# Reshaping a minibinder for a sugar transferase

The target is a probable UDP-N-acetyl-D-mannosaminuronic acid transferase from Gammaproteobacteria, or possibly one domain of it: MAGADLWEALMARAGQNGTPVFLVGGKPEVLAQTEAKLRAQWRVNIVGSQDGYFTPEQRQALFERIHASGAQIVTVAMGSPKQEIFMRDCRKTHPDALYMGVGGTYDVFTGHVKRAPKIWQNLGLEWLYRLLSQPSRITRQLRLLRYLRWHYTGNL

The starting design is a 90-residue minibinder: DDDEDRETLIRAVEMFFDVLEEQVDDGDEEARRFIRENRSRVLDKIRKNGSSVFIHIHGDDDDGVKIDLVVSDDDDDDDDDDRFILFIAR

The predicted pose of the binder on its target:
Amino acid sequence: MAGADLWEALMARAGQNGTPVFLVGGKPEVLAQTEAKLRAQWRVNIVGSQDGYFTPEQRQALFERIHASGAQIVTVAMGSPKQEIFMRDCRKTHPDALYMGVGGTYDVFTGHVKRAPKIWQNLGLEWLYRLLSQPSRITRQLRLLRYLRWHYTGNL
Amino acid sequence: DDDEDRETLIRAVEMFFDVLEEQVDDGDEEARRFIRENRSRVLDKIRKNGSSVFIHIHGDDDDGVKIDLVVSDDDDDDDDDDRFILFIAR
């Protein structure tokens, strides 16, 4: 059971019950797609949302907006430790809710991240998947220097 | 108000435990027993003092999902928070 599966199951049940849910975190476009998919698929009662790109000056107003929304479940996709800090601080304004830190779950749910792990894992290519998924860490120098290429090309 | 808010939180937490029990394999008796026992403990803490429940899901470094559930009853005393840790094998 993956953590994303647990969150999805919770959202489906919340939709059945009409439970008010507030979504926090993610990039704006990912959050918007998450909301649309939750509403289309399970009719989730989303009483509010906020992408992860708010300023420190906006935090208290956000907590008040979450409280005013009547949310009973608040899911936070900001990564550790930011999401834990957010939830700890938000409860001071909105105490009577179930808070769930979900990391990159919105990106997984909308298909923006990690749709291929089974195939890559089954073929023993997880290292390649991770390398291709982090293009900013791959430089032309790293490709050209090729620690592995010198090792392999000596094999004539 | 406070009573209604507390009851609302209890219903959300009960829903979480119901969902969790459905996701756990039918044959995993250790996980099912742990869920059943901790459901009661968590709900009792909420009824006494707890007004916030945090669920931290640590998916899958190796063989499962770790669920770290914290019931907080006081902003100023993190050491008195009750923590319930459930590990579910994959």

The site has two main parts. The binder's first helix lies against a target helix bearing Leu6, Leu10 and Arg13, while its first strand pairs, backbone to backbone, with the target strand around Tyr99. Charged target residues, including Glu84, Arg91 and Asp96, line the rim.

Every structure and every change in binding here comes from computation, not measurement. Each mutant adds a few swaps to the incumbent, the best design so far, and is compared with it. Residues belong to the binder unless marked as the target's.

## The paired strand and its neighbouring helix

Q: What does Ser52Arg/Ile57Ala do to the first strand?

A: It is predicted to be neutral, so the starting design stays. Arg52 keeps serine's hydrogen bond to the backbone of target Pro95. Ala57 gives up packing against target Gly3, Leu6 and Met100 but gains a backbone hydrogen bond to target Gly101, which may offset the loss.

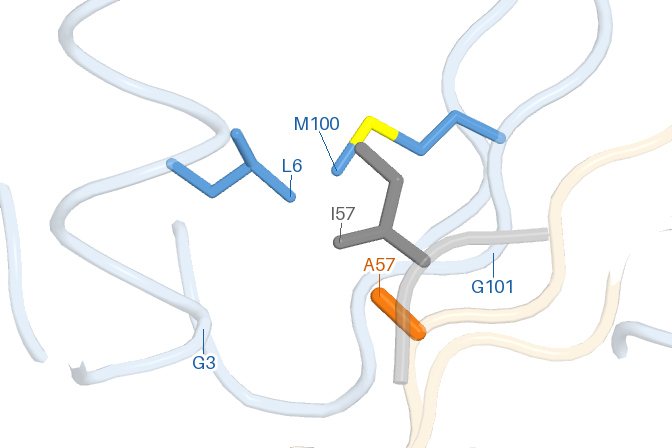
Ile57Ala near target Gly3, Leu6, Met100 and Gly101, with the old side chain gray, the new one orange and target residues blue. Throughout, dashed lines are the polar contacts of just the one model drawn; some don't hold up in repeat predictions, and the text doesn't count them.

Q: How does Asp5Asn/Leu20Val fare in the first helix?

A: Predicted binding is weaker. Asn5 removes a negative charge beside target Asp96, which looks helpful, but the shorter Val20 only grazes target Leu6, and the binder shifts. Lost hydrophobic packing may outweigh the electrostatic relief.

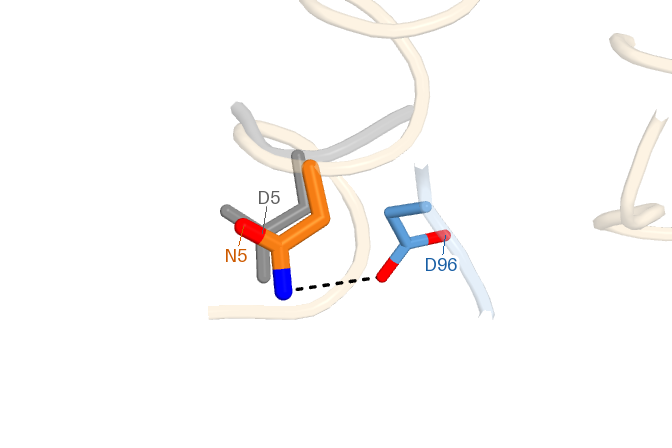
Asp5Asn beside target Asp96.

Q: What about Glu22Asp/Ile55Gln/Val65Ala/Arg90Val, spread across the fold?

A: Predicted binding is far weaker, and no reliable complex emerges. In the incumbent, Glu22 forms a salt bridge with target Arg13, Ile55 rests on target Leu98 and Met100, and Val65 meets target Met1 and Ala2. Putting polar glutamine against that greasy strand is a plausible cause, though it is not tested alone.

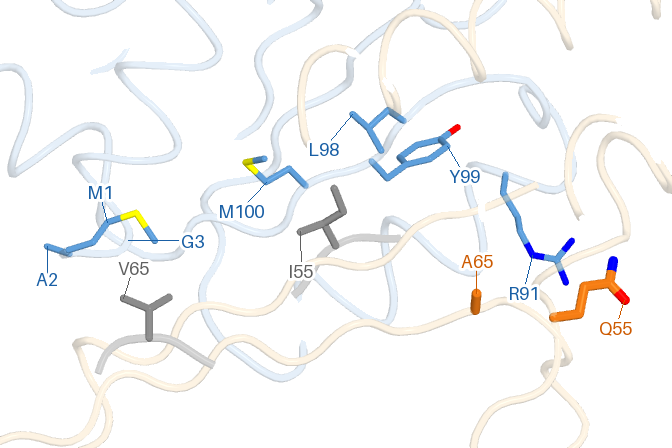
Ile55Gln/Val65Ala laid onto the incumbent's pose, near target Met1, Ala2, Leu98 and Met100.

Q: Does Met15Gln/Phe16Leu suit the middle of the helix?

A: The pair is predicted to be deleterious. Gln15 trades methionine's packing on target Leu10 and Ala14 for hydrogen bonds to target Asn17 and Thr19. Leu16 loses the ring's hold on target Leu6 and Met100. The new polar bonds apparently do not repay the lost nonpolar contact.

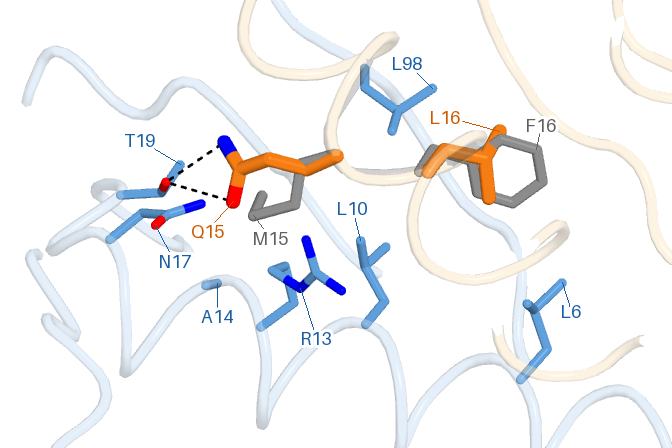
Met15Gln/Phe16Leu among target Leu6, Leu10, Arg13, Asn17 and Thr19.

Q: What follows from the larger side chains of Leu9Trp/Val53Leu?

A: Weaker binding is predicted. On the helix, Trp9 keeps leucine's partners, reaches target Gln72 and hydrogen-bonds to target Asp96. On the strand, Leu53 preserves valine's contacts with target Leu98 and Tyr99. These contacts do not explain the decline.

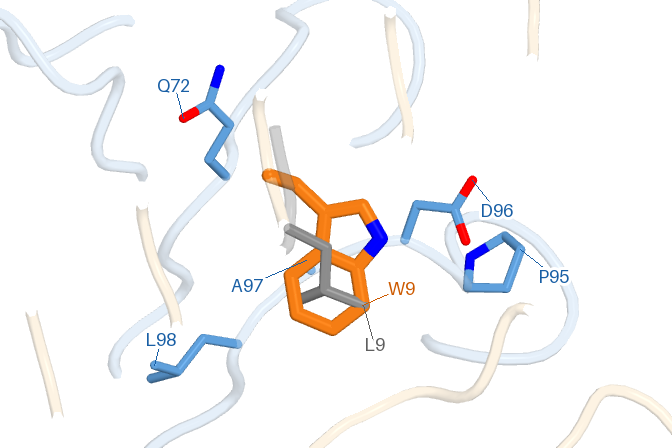
Leu9Trp beside target Gln72, Asp96 and Ala97.

Q: How does Leu9Val/Val13Asp/His56Tyr/Ile57Asn compare?

A: It is predicted to be deleterious. Tyr56 adds contact with target Met87, but Val9 lets go of target Ala97, and Asn57 loses target Leu6 and Met100. Asp13 also brings a charge near target Leu98. Since alanine is tolerated at 57 in the first mutant, added polarity may matter more than lost bulk.

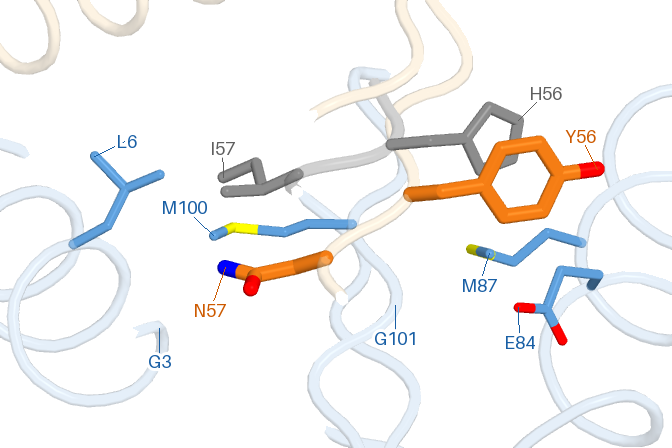
His56Tyr/Ile57Asn with target Gly3, Leu6, Glu84, Met87 and Met100.

Q: What happens with Val19Tyr/Ser51Glu?

A: Predicted binding is much weaker, and the binder cannot be placed with confidence. Val19 normally nestles among target Ala9, Leu10 and Arg13, where tyrosine may not fit. Glu51, at the start of the strand, could also repel target Asp96.

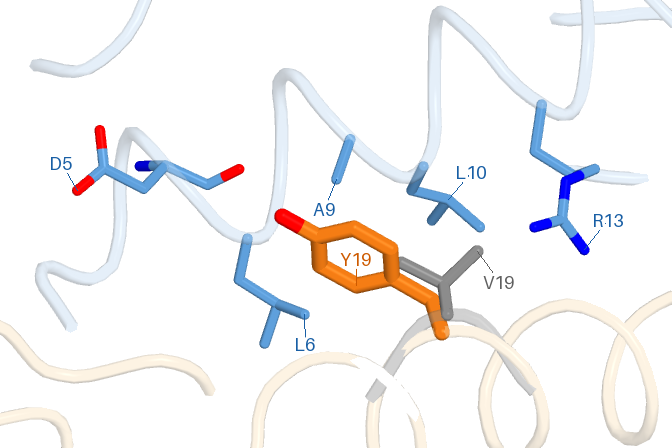
Val19Tyr laid onto the incumbent's pose, against target Ala9, Leu10 and Arg13.

Q: And Asp5Leu/Met15Phe/Phe54Leu/His56Leu?

A: This mutant is predicted to be strongly deleterious, leaving no trustworthy structure to inspect. It alters both halves of the interface: Met15 against the target helix, Phe54 against target Met87, Arg91 and Tyr99, and His56 against target Glu84. The blame cannot be divided, but hydrophobic replacements are evidently no guarantee of fit.

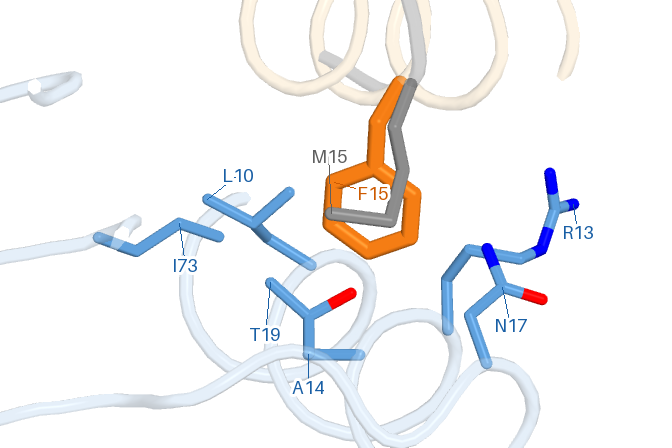
Met15Phe laid onto the incumbent's pose, near target Leu10, Arg13, Ala14 and Thr19.

## The helix face and the outer strands

Q: Where does Thr8Arg/Ala12Leu/His58Tyr/Asp76Leu lead?

A: Predicted binding is stronger, and this becomes the incumbent. Ala12 scarcely reaches target Gln72, Ile73 and Leu98, whereas Leu12 packs against them, plausibly filling a gap beneath the helix. Arg8 keeps threonine's contact with target Gln72. Previously idle positions also engage: Tyr58 on the strand hydrogen-bonds to target Glu84, and Leu76 in a loop leans on target Lys92. Any of these swaps may contribute.

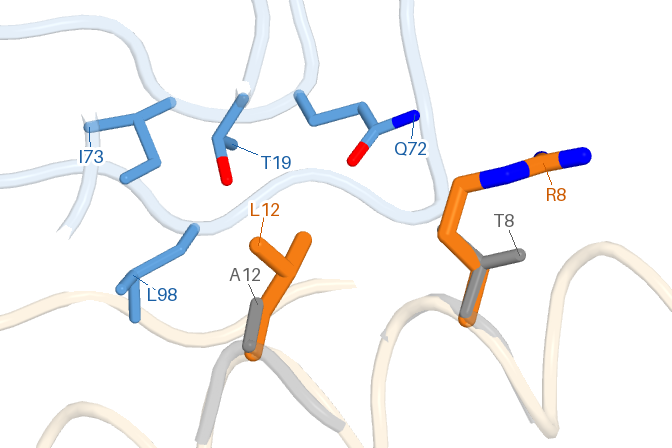
Thr8Arg/Ala12Leu with target Thr19, Gln72, Ile73 and Leu98.

Q: What does Met15Phe/Phe54Tyr/Gly59Leu/Asp79Ser do on this background?

A: Binding is predicted to be weaker. Phe15 adds target Ala14 and Ile73, and Leu59 finds target Gly3 and Val102, while Ser79 stays unengaged. However, Tyr54 retains only target Arg91, and Phe16 loses target Leu6 and Met100 as the binder moves. The new contacts may come at the expense of better ones.

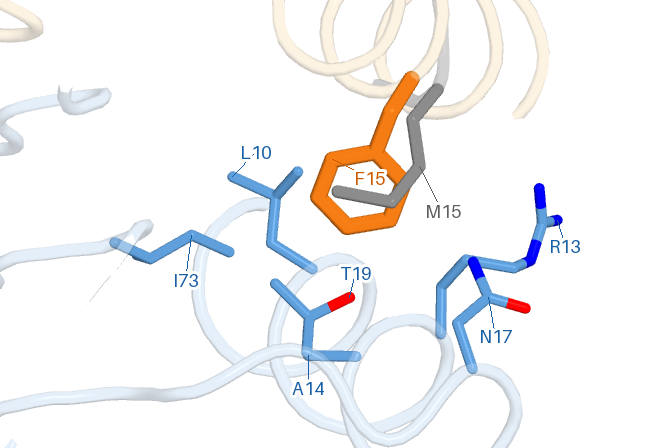
Met15Phe among target Leu10, Arg13, Ala14 and Ile73.

Q: How does the second strand take Lys66Gly/Asp73Tyr?

A: The swaps are predicted to be deleterious. Position 73 loses its backbone hydrogen bond to target Arg91, and Leu12, Phe16 and Tyr58 each shed contact. Position 66 has no lasting target partner either way, but flexible glycine often destabilizes a sheet, so its effect could be indirect.

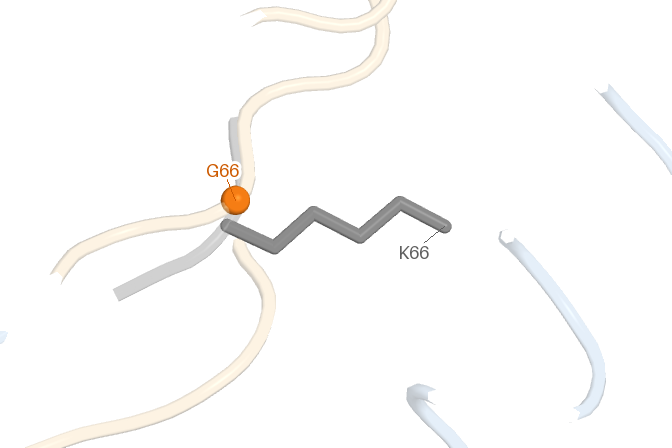
Lys66Gly, with no target residue close enough to draw.

Q: What is the effect of Gln23Ser/Arg83Trp?

A: Predicted binding is weaker. The short Ser23 still meets target Met1 but no longer reaches target Ala9. Trp83, on the third strand, removes a positive charge near target Arg88 without finding a partner. The binder shifts and loses hydrogen bonds to target Ala97 and Glu84, perhaps costing more than the charge relief returns.

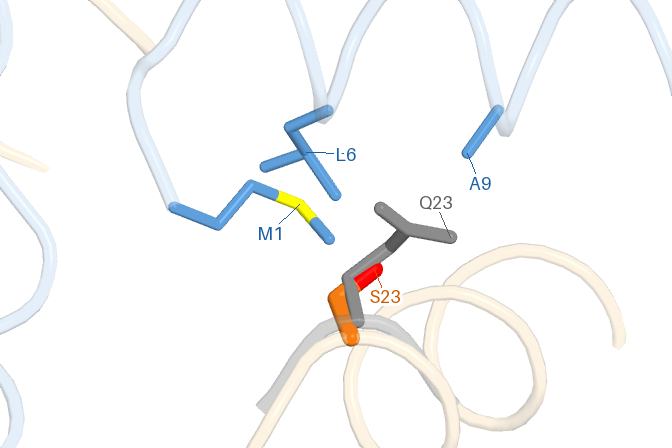
Gln23Ser near target Met1, Leu6 and Ala9.

## The strand edge beside target Arg91 and Asp96

Q: How does Ser51Arg/Phe54Ile fare?

A: It is predicted to be beneficial, and both swaps carry forward. Where Ser51 makes a backbone hydrogen bond with target Asp96, Arg51 forms a salt bridge and also lies against target Pro95. Charge matching would fit the earlier poor showing of the Glu51 mutant. Ile54 gives up target Arg88 but keeps target Met87, Arg91 and Tyr99, and its branched shape generally suits strands. Neither swap is tested alone.

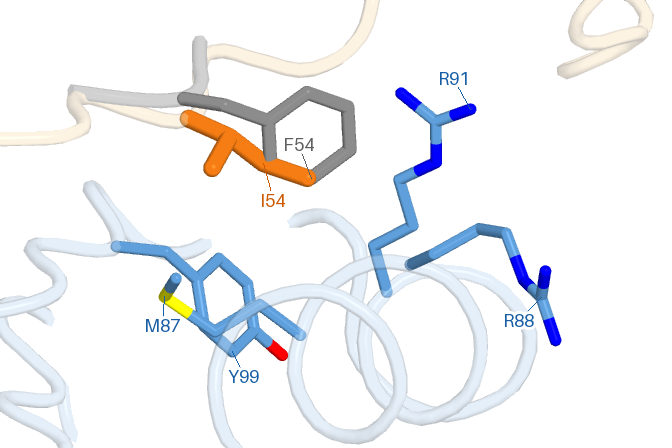
Phe54Ile against target Met87, Arg88, Arg91 and Tyr99.

Q: What comes of Ser52Thr/Ser72Tyr, on the first and second strands?

A: Stronger predicted binding makes this the new incumbent. Ser52 only brushes the target, while Thr52 settles against target Arg91 and Tyr99. Tyr72 replaces serine's hydrogen bond to target Arg91 with packing. Arginine offers a long chain and a flat face as well as a charge, and covering these may explain the gain.

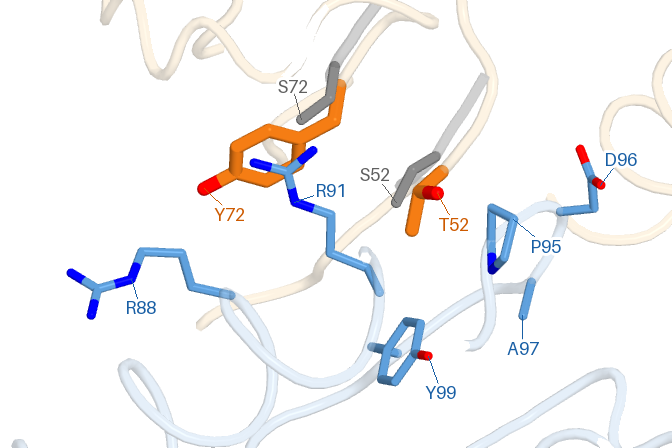
Ser52Thr/Ser72Tyr around target Arg91, Pro95 and Tyr99.

## The rim and the loops

Q: What does Glu22Gln/Arg90Lys change?

A: Predicted binding is about the same, and the incumbent stays. Gln22 turns the salt bridge with target Arg13 into a hydrogen bond, suggesting that a polar partner suffices there. Neither side chain at terminal position 90 holds on to the target.

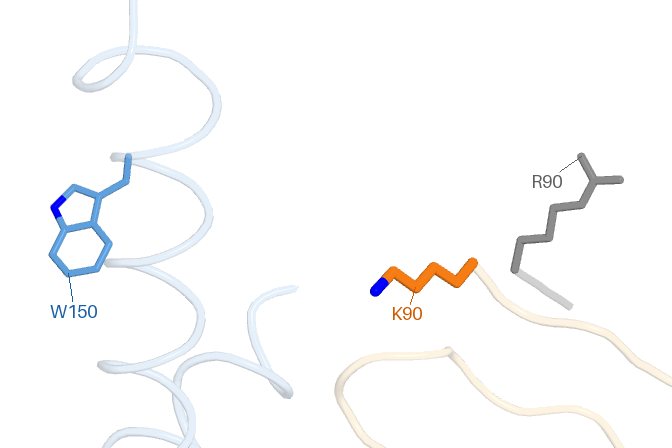
Arg90Lys with target Trp150.

Q: How about Tyr58Phe/Asp78Gln?

A: The pair is predicted to be neutral and is not kept. By now Tyr58 only skims target Glu84, as does phenylalanine, so the hydroxyl seems dispensable. Loop residue 78 exchanges packing on target Arg88 and a salt bridge with target Arg91 for a backbone hydrogen bond to the latter, possibly an even trade.

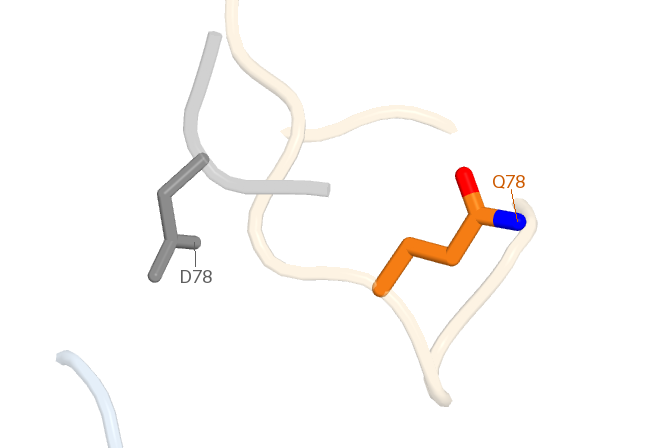
Asp78Gln, shown without any target residues.

Q: What does the loop mutant Asp61Glu/Asp62Ser do?

A: It leaves predicted binding essentially unchanged, so the incumbent stands. The original aspartates make only glancing contact with target Arg143 and Arg146. Glu61 is similarly loose near target Trp120, and Ser62 has no consistent partner, so this loop probably contributes little.

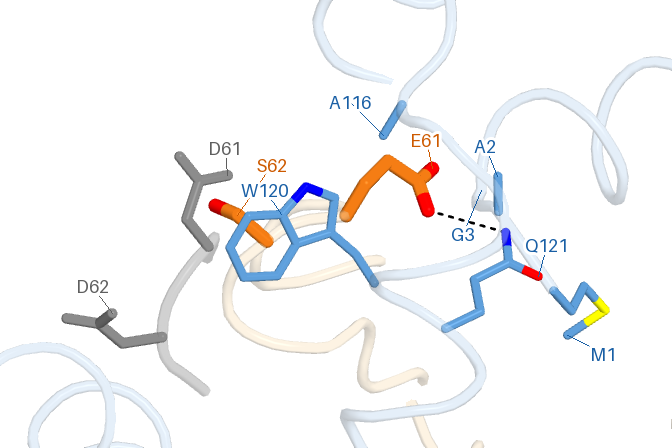
Asp61Glu/Asp62Ser near target Ala2, Ala116, Trp120 and Gln121.

## The whole interface

The overall best design carries Thr8Arg/Ala12Leu/Ser51Arg/Ser52Thr/Phe54Ile/His58Tyr/Ser72Tyr/Asp76Leu. Its predicted binding is far stronger than the starting design's, and its interface is modelled with confidence.

Its sequence is: DDDEDRERLIRLVEMFFDVLEEQVDDGDEEARRFIRENRSRVLDKIRKNGRTVIIHIYGDDDDGVKIDLVVYDDDLDDDDDDRFILFIAR

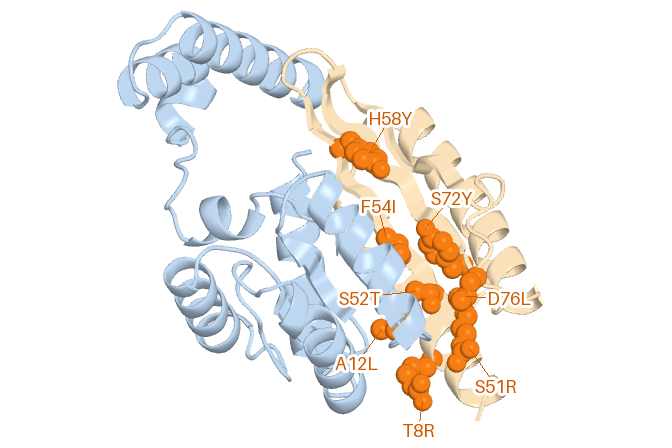
The final complex, with the target pale blue, the binder pale orange and side chains that differ from the start as orange spheres.

Because the swaps come in groups, what this target wants at any one position is an inference. On the helix, the predictions favor a closely fitted hydrophobic face: leucine at 9, 12 and 20, methionine at 15, phenylalanine at 16 and a compact valine at 19. On the first strand, they favor backbone pairing through Val53 and Ile55, with nonpolar side chains at 54 and 55 covering target Met87 and Leu98 through Met100.

Around that core, the predictions favor a positive charge at 51 for target Asp96, threonine at 52 and tyrosine at 72 against target Arg91, a polar partner at 22 for target Arg13, and glutamine's reach at 23. They disfavor mutants that put polar residues at 15, 55 or 57, large rings at 9, 15 or 19, smaller side chains at 16 or 20, an acid at 51, or glycine at 66.